# Minibinder substitutions against an Acidiphilium WD40 repeat domain-containing protein

Target sequence: MDVAAAQAPPPLHDLLGVSFVFNTTVNALVWDGDVACFGLADGAVARLTSQWPGAPRLVPRPGGGIEIIASAAPPPPPVIIGAHRTPTLSLAADPLGGVVSGGADGRFLRLADGSVMQLAERARRRINAVAAGRGGRRAFAGGRQVDQLGPDQKRLTMPGPVASLCYDPSGLHLAIGYDGGVSLEACAIRQAPRFEAPGPFRLICWDADGARVAAAAPGGCVAVRSRAEDVWRTIDVPIRATAMGFTSDGVLVIAGAEGVYLWDAPGGARPFAIGFDGRQAVGPIACHPRLGLVACADRAGGVVLGRPGLRDVMLIRDAGSAPVALAFARNGEALAFATMDGEAGTVLLPDLLFRPAQGGRGDMK

Starting binder: MELRLYVKDDRITGRAVDDDGNEVEFIGEVIDKDEDGNYLVEFRIFVNGKPRRVMRSRYPESFFIPDLIRYGRAVAIEYLER

In silico complex, binder last:
């Protein structure tokens, strides 16, 4: 009579994860290599390594098997960097290493190589959106103004307050979300046509090759544009989007408190069908950079991992304080999370975990 | 507690030892694969060298390796903390 005891394996975080509690709100989360970086409401940036002596190890063995060695060695505490005098509002990973940050103090900073460098300061302007692109391109925004630094120094004024910035993978195109629309800035002089719609566009993501960009506003407007075509399209979703991303194989994931939806042209958006034991997928989400995997919250405050098109999920984090942010490391081998109550952590997700079972093979049916 | 797992092919073996020297060992083997993508795994569990239990568990193909690892940890905790 042992069948019932085996239904729900414990969360992967119990084996391969770490967490800490910050005594302040986490406003932003990005990765700098194998270090998760958390922008804090007290003005700090916290750095939590996913690698330390005594960390759990997954080791491929010459015979083709995988050995897992899990010890109870504690992780080091996060390293706290006193970055801003006021809340840290925004972070972005820098392709040249490190992160850039914006604060309510009007400072635009780069945190790299153990140092803090001020790149710009704008008195009386909260820096609520930042981005970094290839080639040393960096951008920040506050109010209606966007400043680009690096090879192509520019200042732009948007028709409304700026809510988001995102460079494409090449760094040659900057997407700008604002209250009233979305603008695409090529690093050439001429500006691309804007998409105009109500509400601040707080969410922007590019697909893996930069061929498409998506943007979303809290009122439920989701727009997608191919760069090869000068047309924005809208996608109807029955949710207020709070997180969005493209999977590595081009599926747009749109998520909020009401659920998670998938879109791949030419069809309409459809629910992410993760249904088991009362778990319902909600935002936030993160898309694995290579494996077609999607991490999302569930309604109970857990974190799960799934694949579009399959119902199966793996539990990463058990129920608790509601996640507000998820992010994969650039190499996909770790996931970071932050919650409403200031819990933050990481879980290791090396590619070895996702090898197909022998004889059962990972056929995509 | 220190936990070591080894996964190869359709088999997992595990060993956990607590600070007092109590030991759990287990062997999990796939005994069936259904067409819905689920594997049925049979675990044989030994505590301090003595057979304790045989259990069966079902896992989706999509996350087979990480599900085995997570279950192996659960077995180690359950039988060491008793």
């Amino acid at each position: 009579m042992d069948v019932a005891a085996a239904q729900a394996p414990p969360p992967l975080h119990d084996l391969l994860g770490v967490s800490f509690v910050f005594n302040t709100t986490v406003n932003a989360l990005v990765w700098d290599g194998d270090v998760a970086c958390f922008g804090l409401a007290d003005g700090a940036v916290a750095r939590l390594t996913s690698q330390w002596p005594g960390a759990p190890r997954l080791v491929p063995r010459p015979g083709g098997g995988i050995e897992i060695i899990a010890s109870a060695a504690p992780p080091p505490p996060p390293v706290i960097i006193g970055a801003h005098r006021t809340p840290t509002l925004s972070l972005a990973a820098d392709p040249l290493g490190g992160v850039v940050s914006g604060g309510a103090d009007g400072r635009f900073l780069r945190l790299a190589d153990g140092s803090v460098m001020q790149l710009a300061e704008r008195a009386r302007r909260r820096i609520n959106a930042v981005a970094a692109g290839r080639g040393g391109r960096r951008a920040f925004a506050g109010g209606r103004q966007v400043d680009q630094l690096g090879p192509d120094q520019k200042r732009l004024t948007m028709p409304g307050p700026v809510a988001s910035l995102c460079y494409d993978p090449s760094g040659l195109h900057l997407a700008i979300g604002y209250d009233g629309g979305v603008s695409l800035e090529a690093c050439a002089i001429r500006q691309a046509p804007r998409f105009e719609a109500p509400g601040p566009f707080r969410l922007i993501c590019w697909d893996a090759d930069g061929a498409r960009v998506a943007a979303a506003a809290p009122g439920g407007c989701v727009a997608v544009r191919s760069r090869a075509e000068d047309v924005w399209r809208t996608i109807d979703v029955p949710i207020r989007a709070t997180a969005m991303g493209f999977t590595s194989d081009g599926v747009l994931v749109i998520a909020g408190a009401e659920g998670v939806y998938l879109w791949d042209a030419p069809g309409g958006a459809r629910p992410f069908a993760i249904g088991f034991d009362g778990r319902q997928a909600v935002g936030p989400i993160a898309c694995h950079p290579r494996l077609g995997l999607v991490a999302c919250a569930d309604r109970a405050g857990g974190v799960v991992l799934g694949r579009p098109g399959l119902r199966d999920v793996m539990l990463i984090r058990d129920a608790g304080s509601a996640p507000v942010a998820l992010a994969f490391a650039r190499n996909g081998e770790a996931l970071a999370f932050a919650t409403m109550d200031g819990e933050a952590g990481t879980v290791l997700l090396p590619d070895l975990l996702f090898r197909p079972a022998q004889g059962g093979r990972g056929d995509m049916k | 507690m220190e936990l070591r797992l080894y996964v190869k092919d359709d088999r997992i073996t595990g060993r956990a030892v607590d600070d007092d020297g109590n030991e759990v060992e287990f062997i999990g083997e796939v005994i069936d694969k259904d067409e819905d993508g689920n594997y049925l795994v049979e675990f044989r569990i030994f505590v301090n060298g003595k057979p304790r239990r045989v259990m069966r568990s079902r896992y989706p193909e999509s996350f087979f390796i990480p599900d085995l690892i997570r279950y192996g940890r659960a077995v180690a905790i359950e039988y060491l903390e008793r």

All structures and binding outcomes here were predicted by computation, and none was measured.

## R53→K, R70→L

In the starting binder, the first reference, R53 formed a salt bridge with target D2, and helical R70 hydrogen-bonded to the backbone of target P9 and P10. Substituting both was predicted to reduce affinity. K53 made no steady contact, while L70 lay against target P10, P11, L12 and L15. Either lost polar interaction could have mattered.

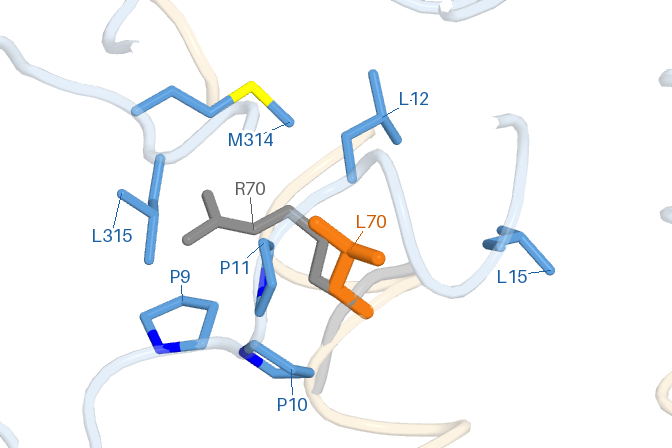
R70→L near target P9–L12, with the old side chain gray, the new one orange and target residues blue. In every panel, a dashed line is a polar contact in that particular model; the text goes by what most predictions agree on, which may be fewer bonds.

## Y59→F

The binder was altered at Y59, which had no stable target contact. Its predicted grip tightened, and this mutant became the reference. The pose shifted, F59 met target M1, and binder S57 hydrogen-bonded to the target D2 backbone. Removing the hydroxyl probably suited nonpolar packing against the target's N-terminus.

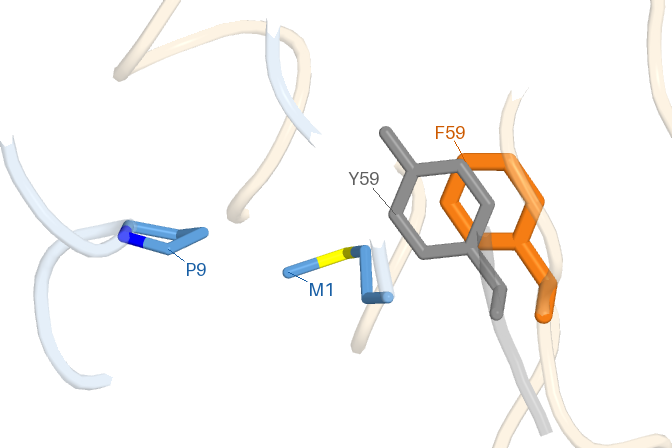
Y59→F beside target M1 and P9.

## V54→I

Binder V54 lacked a steady target partner. The sequence containing I54 bound about as tightly in the model and was not kept. I54 also found no partner, so its extra carbon apparently added little.

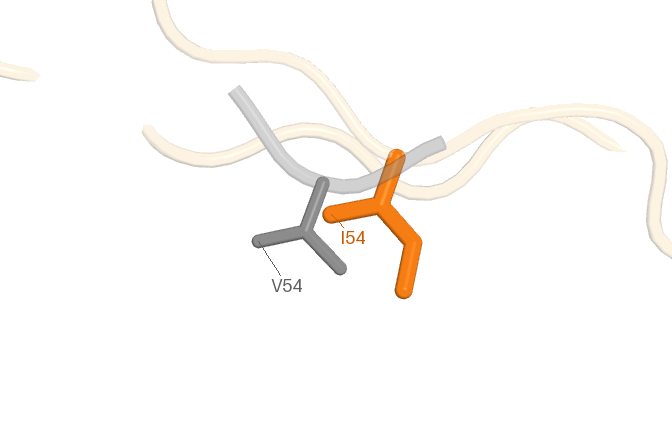
V54→I, with no target residue close enough to show.

## Y6→I, R70→F

Binder Y6 lay against target R61 and G65–E67 and hydrogen-bonded to the G64 backbone; R70 held the target's P9–L12 stretch. These substitutions were predicted to reduce affinity sharply. No reliable pose emerged, possibly because neither new side chain could donate a hydrogen bond.

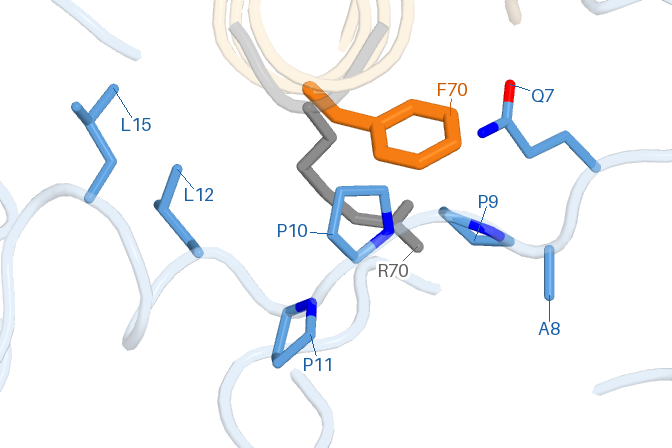
R70→F near target Q7–L12 and L15.

## Y6→S, K8→Q, F63→I, E78→M

The binder was altered at Y6 and K8, which bonded to the target backbone at G64 and G63; at F63, nestled among target L293, L305, M314 and F354; and at E78, beside target A5. Its predicted grip loosened greatly, and it could not be placed with confidence. Losing two well-packed aromatic rings was a plausible cause, though neither change was isolated.

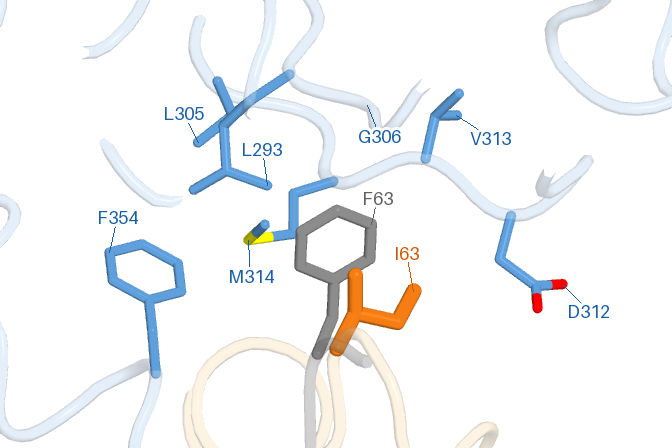
F63→I among target L293, L305, V313, M314 and F354.

## D67→H

On the binder helix, D67 touched target M1. The sequence containing H67 bound with essentially unchanged computed tightness, so the reference stood. H67 and binder R70 both exchanged target M1 for M314, perhaps an even trade.

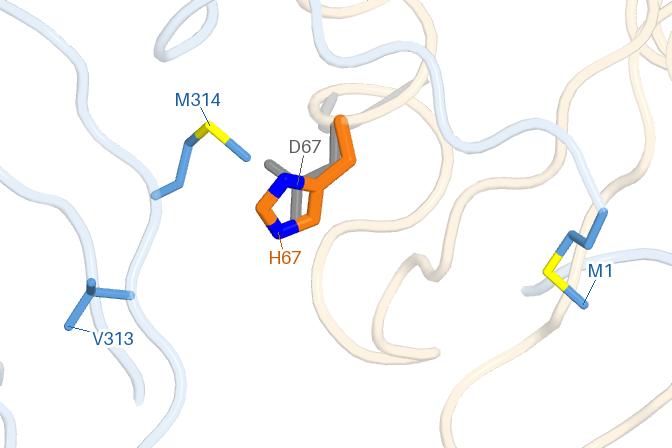
D67→H near target M1, V313 and M314.

## E2→L, D67→W, R70→D, Y71→V

Binder E2, D67 and Y71 touched target S71, M1 and V3, respectively, while R70 bonded to the proline-rich backbone. Together the substitutions were predicted to lower affinity greatly. W67 reached target A4, P9, F276 and M314, but L2 and V71 made little or no contact. D70 could not donate hydrogen bonds to carbonyls, which may have helped outweigh the added packing.

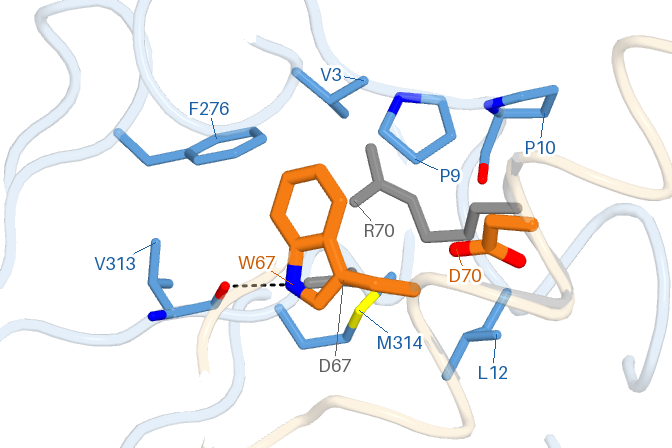
R70→D and D67→W near target P9, P10, F276 and M314.

## V54→I, I65→V, R70→K, Y71→M

The binder was altered at unengaged V54 and at I65, R70 and Y71, which touched target L353, P9–L12 and V3, respectively. Its modelled grip tightened, making this the new reference.

In a shifted pose, I54 paired backbones with target D2 and A4 and contacted M1 and V3. K70 bridged the backbones of target P10 and L315, V65 retained target L353, and M71 met target P9. Since V54→I alone had been neutral, its new pairing probably depended on the accompanying substitutions.

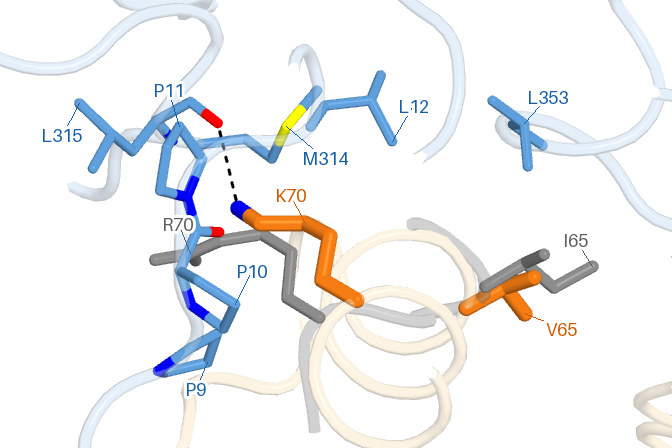
R70→K and I65→V with target P9–L12, M314, L315 and L353.

## I45→L, R53→M, S57→Y, P60→H

Binder I45 grazed target M1, R53 and P60 touched target D2 and D312, and S57 bonded to the target Q7 backbone. The sequence containing all four substitutions was predicted to bind far more loosely. H60 gained a hydrogen bond to target D312, but binder S62 lost its own. L45 and M53 were disengaged and Y57 only brushed target Q7, suggesting a poorer fit along the target's N-terminus.

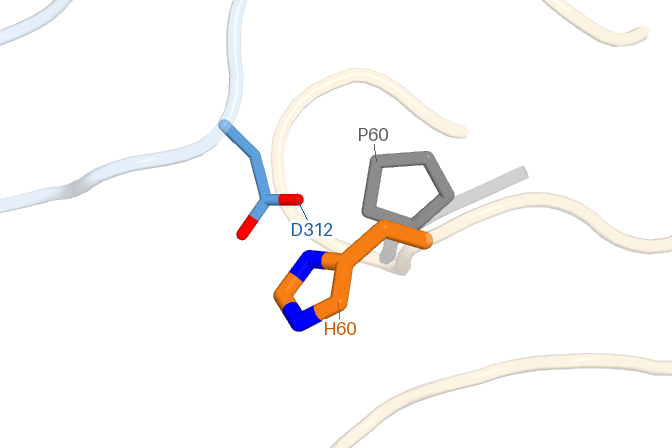
P60→H beside target D312.

## K70→R, R73→L

Binder K70 linked target P10 and L315, and R73 bonded to the target D14 backbone. Compared with the reference, this pair was predicted to reduce affinity. R70 bonded to target P9 and P10 but not L315, while L73 kept only packing contacts. Losing the bridge, or the hydrogen bond and positive charge beside acidic D14, could explain the decline.

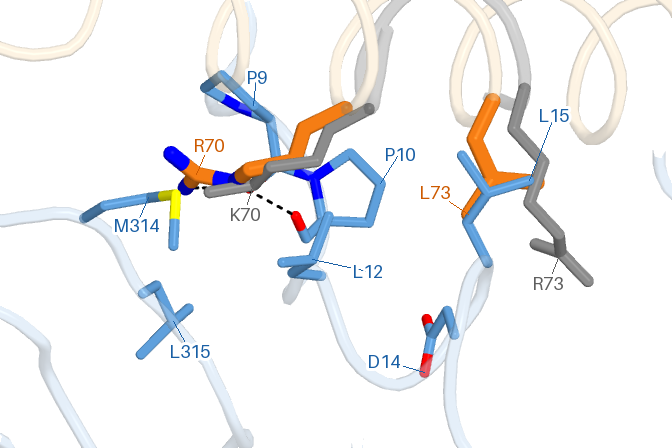
K70→R and R73→L near target P9, P10, D14, L15 and L315.

## V7→I, I69→A

The binder was altered at V7, backbone-paired with target I66, and at I69, which rested on target L15 and I68. Its predicted grip tightened, and both substitutions entered the reference. I7 kept the pairing, A69 made only faint contact, and binder P66 gained target L353. The contacts did not clearly explain the gain, though a smaller residue at 69 may have let the helix settle.

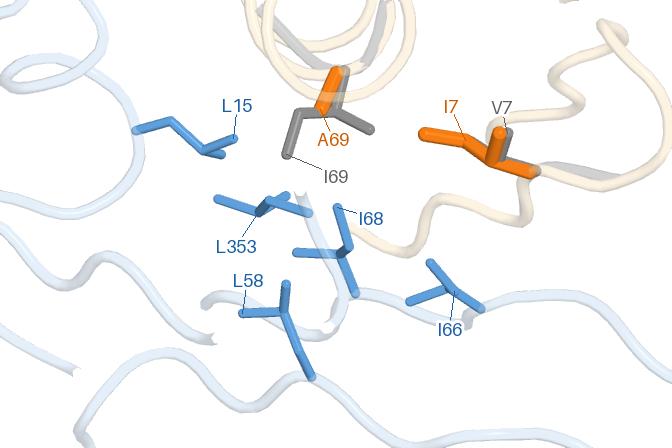
I69→A and V7→I near target L15, I66, I68 and L353.

## D10→N, M55→L, R58→K, K70→R

Binder D10 was unengaged, M55 touched target A4 and Q7, R58 skimmed target Q7 and P9, and K70 bridged target P10 and L315. The sequence containing these substitutions bound with similar predicted tightness and was not adopted. L55 retained target A4, N10 and K58 made little or no contact, and hydrogen bonds to target Q7 disappeared. R70 bonded to target P9 and P10, perhaps compensating.

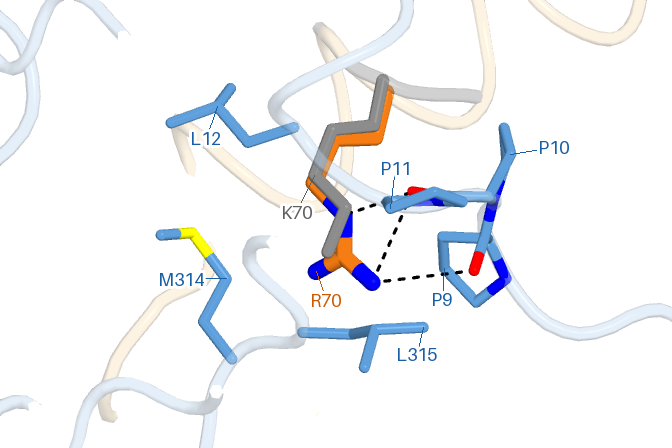
K70→R beside target P9–L12, M314 and L315.

## R52→G

Binder R52 only grazed target M1. Its substitution was predicted to reduce affinity severely. G52 made no steady contact, binder P51 lost target M1, and I54 lost its backbone bond to target A4. Glycine's flexibility probably unsettled the strand holding the target's N-terminus.

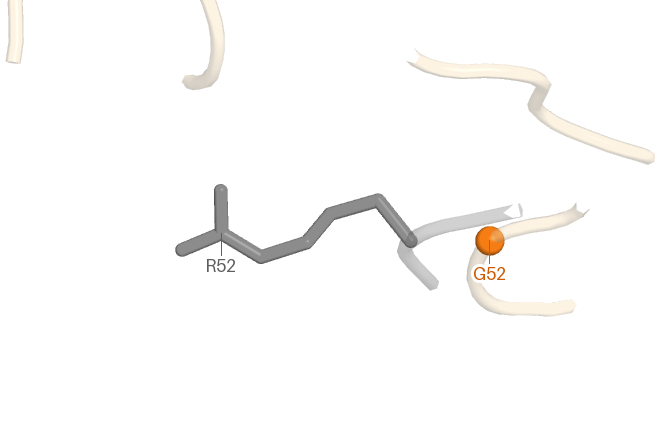
R52→G, with no target residue within drawing range.

## Y6→F, E61→K, F64→E, K70→P

The binder was altered at Y6 and K70, both hydrogen-bonded to target backbone, and at E61 and F64, which lacked steady partners. Its computed grip loosened greatly. The pose moved, none of the new residues engaged the target, and binder I54 lost target M1 and D2. Proline may have distorted the helix, although its effect was not isolated.

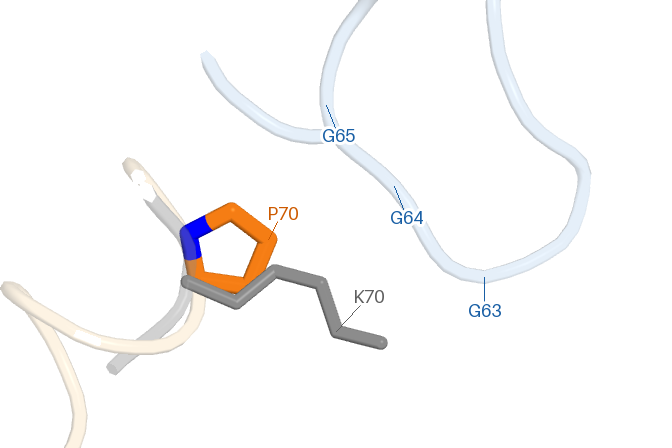
K70→P near target G63–G65, with the old binder overlaid on the new pose.

## E2→Q, R4→Q, K8→A, K33→L

Binder E2 brushed target A70 and S71, R4 formed a salt bridge with target E67, K8 bonded to the target G63 backbone, and K33 had no steady partner. The sequence containing these substitutions was expected to bind far more loosely. No trustworthy pose was found, perhaps because the first strand had lost two polar anchors.

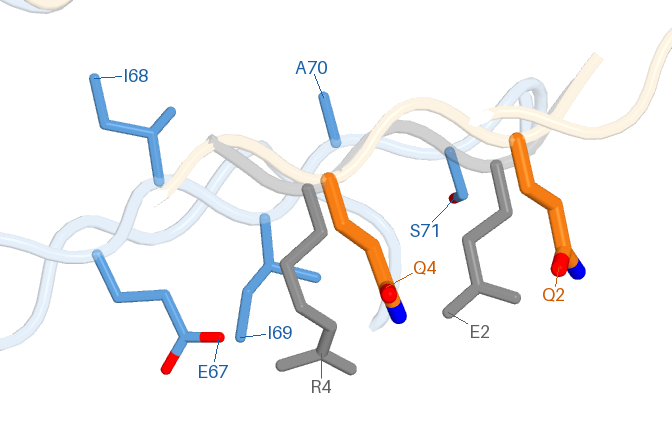
R4→Q and E2→Q near target E67–S71, with the mutant overlaid on the earlier pose.

## The resulting design and the target's preferences

The best design carried V7→I, V54→I, Y59→F, I65→V, I69→A, R70→K and Y71→M. It had a confidently modelled interface and was predicted to bind far better than the start.

Final binder: MELRLYIKDDRITGRAVDDDGNEVEFIGEVIDKDEDGNYLVEFRIFVNGKPRRIMRSRFPESFFVPDLAKMGRAVAIEYLER

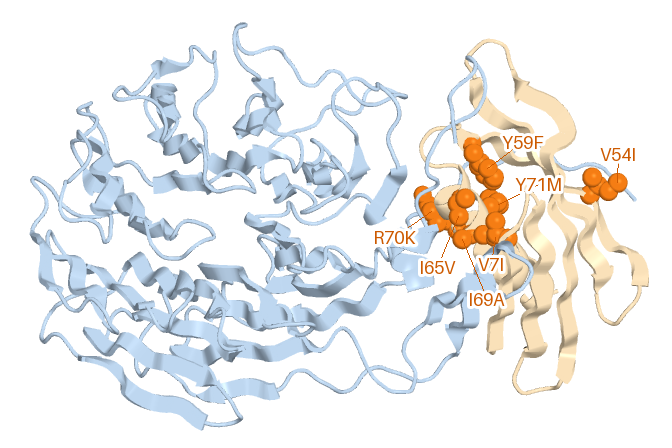
The final complex, with the target pale blue, the binder pale orange and substituted side chains as orange spheres.

The predictions favored backbone pairing along two binder strands. The first ran beside target I66–A70, with basic R4 facing target E67 and Y6 and K8 donating hydrogen bonds to target G64 and G63. The other held the target's N-terminal segment through I54–S57, with nonpolar F59 against target P9.

They also favored designs with aromatic F63 in the hydrophobic pocket around target L293 and F354, small polar S62 beside target D312, and compact nonpolar V65 and P66 on target L353. Long, basic hydrogen-bond donors at binder 70 and 73 suited the target's exposed carbonyls.

Glycine at binder 52 was disfavored on its own. Combined mutants also argued, less directly, against nonpolar, acidic or proline residues at 70, leucine at 73, bulk at 57, and stripping the first strand of its polar anchors.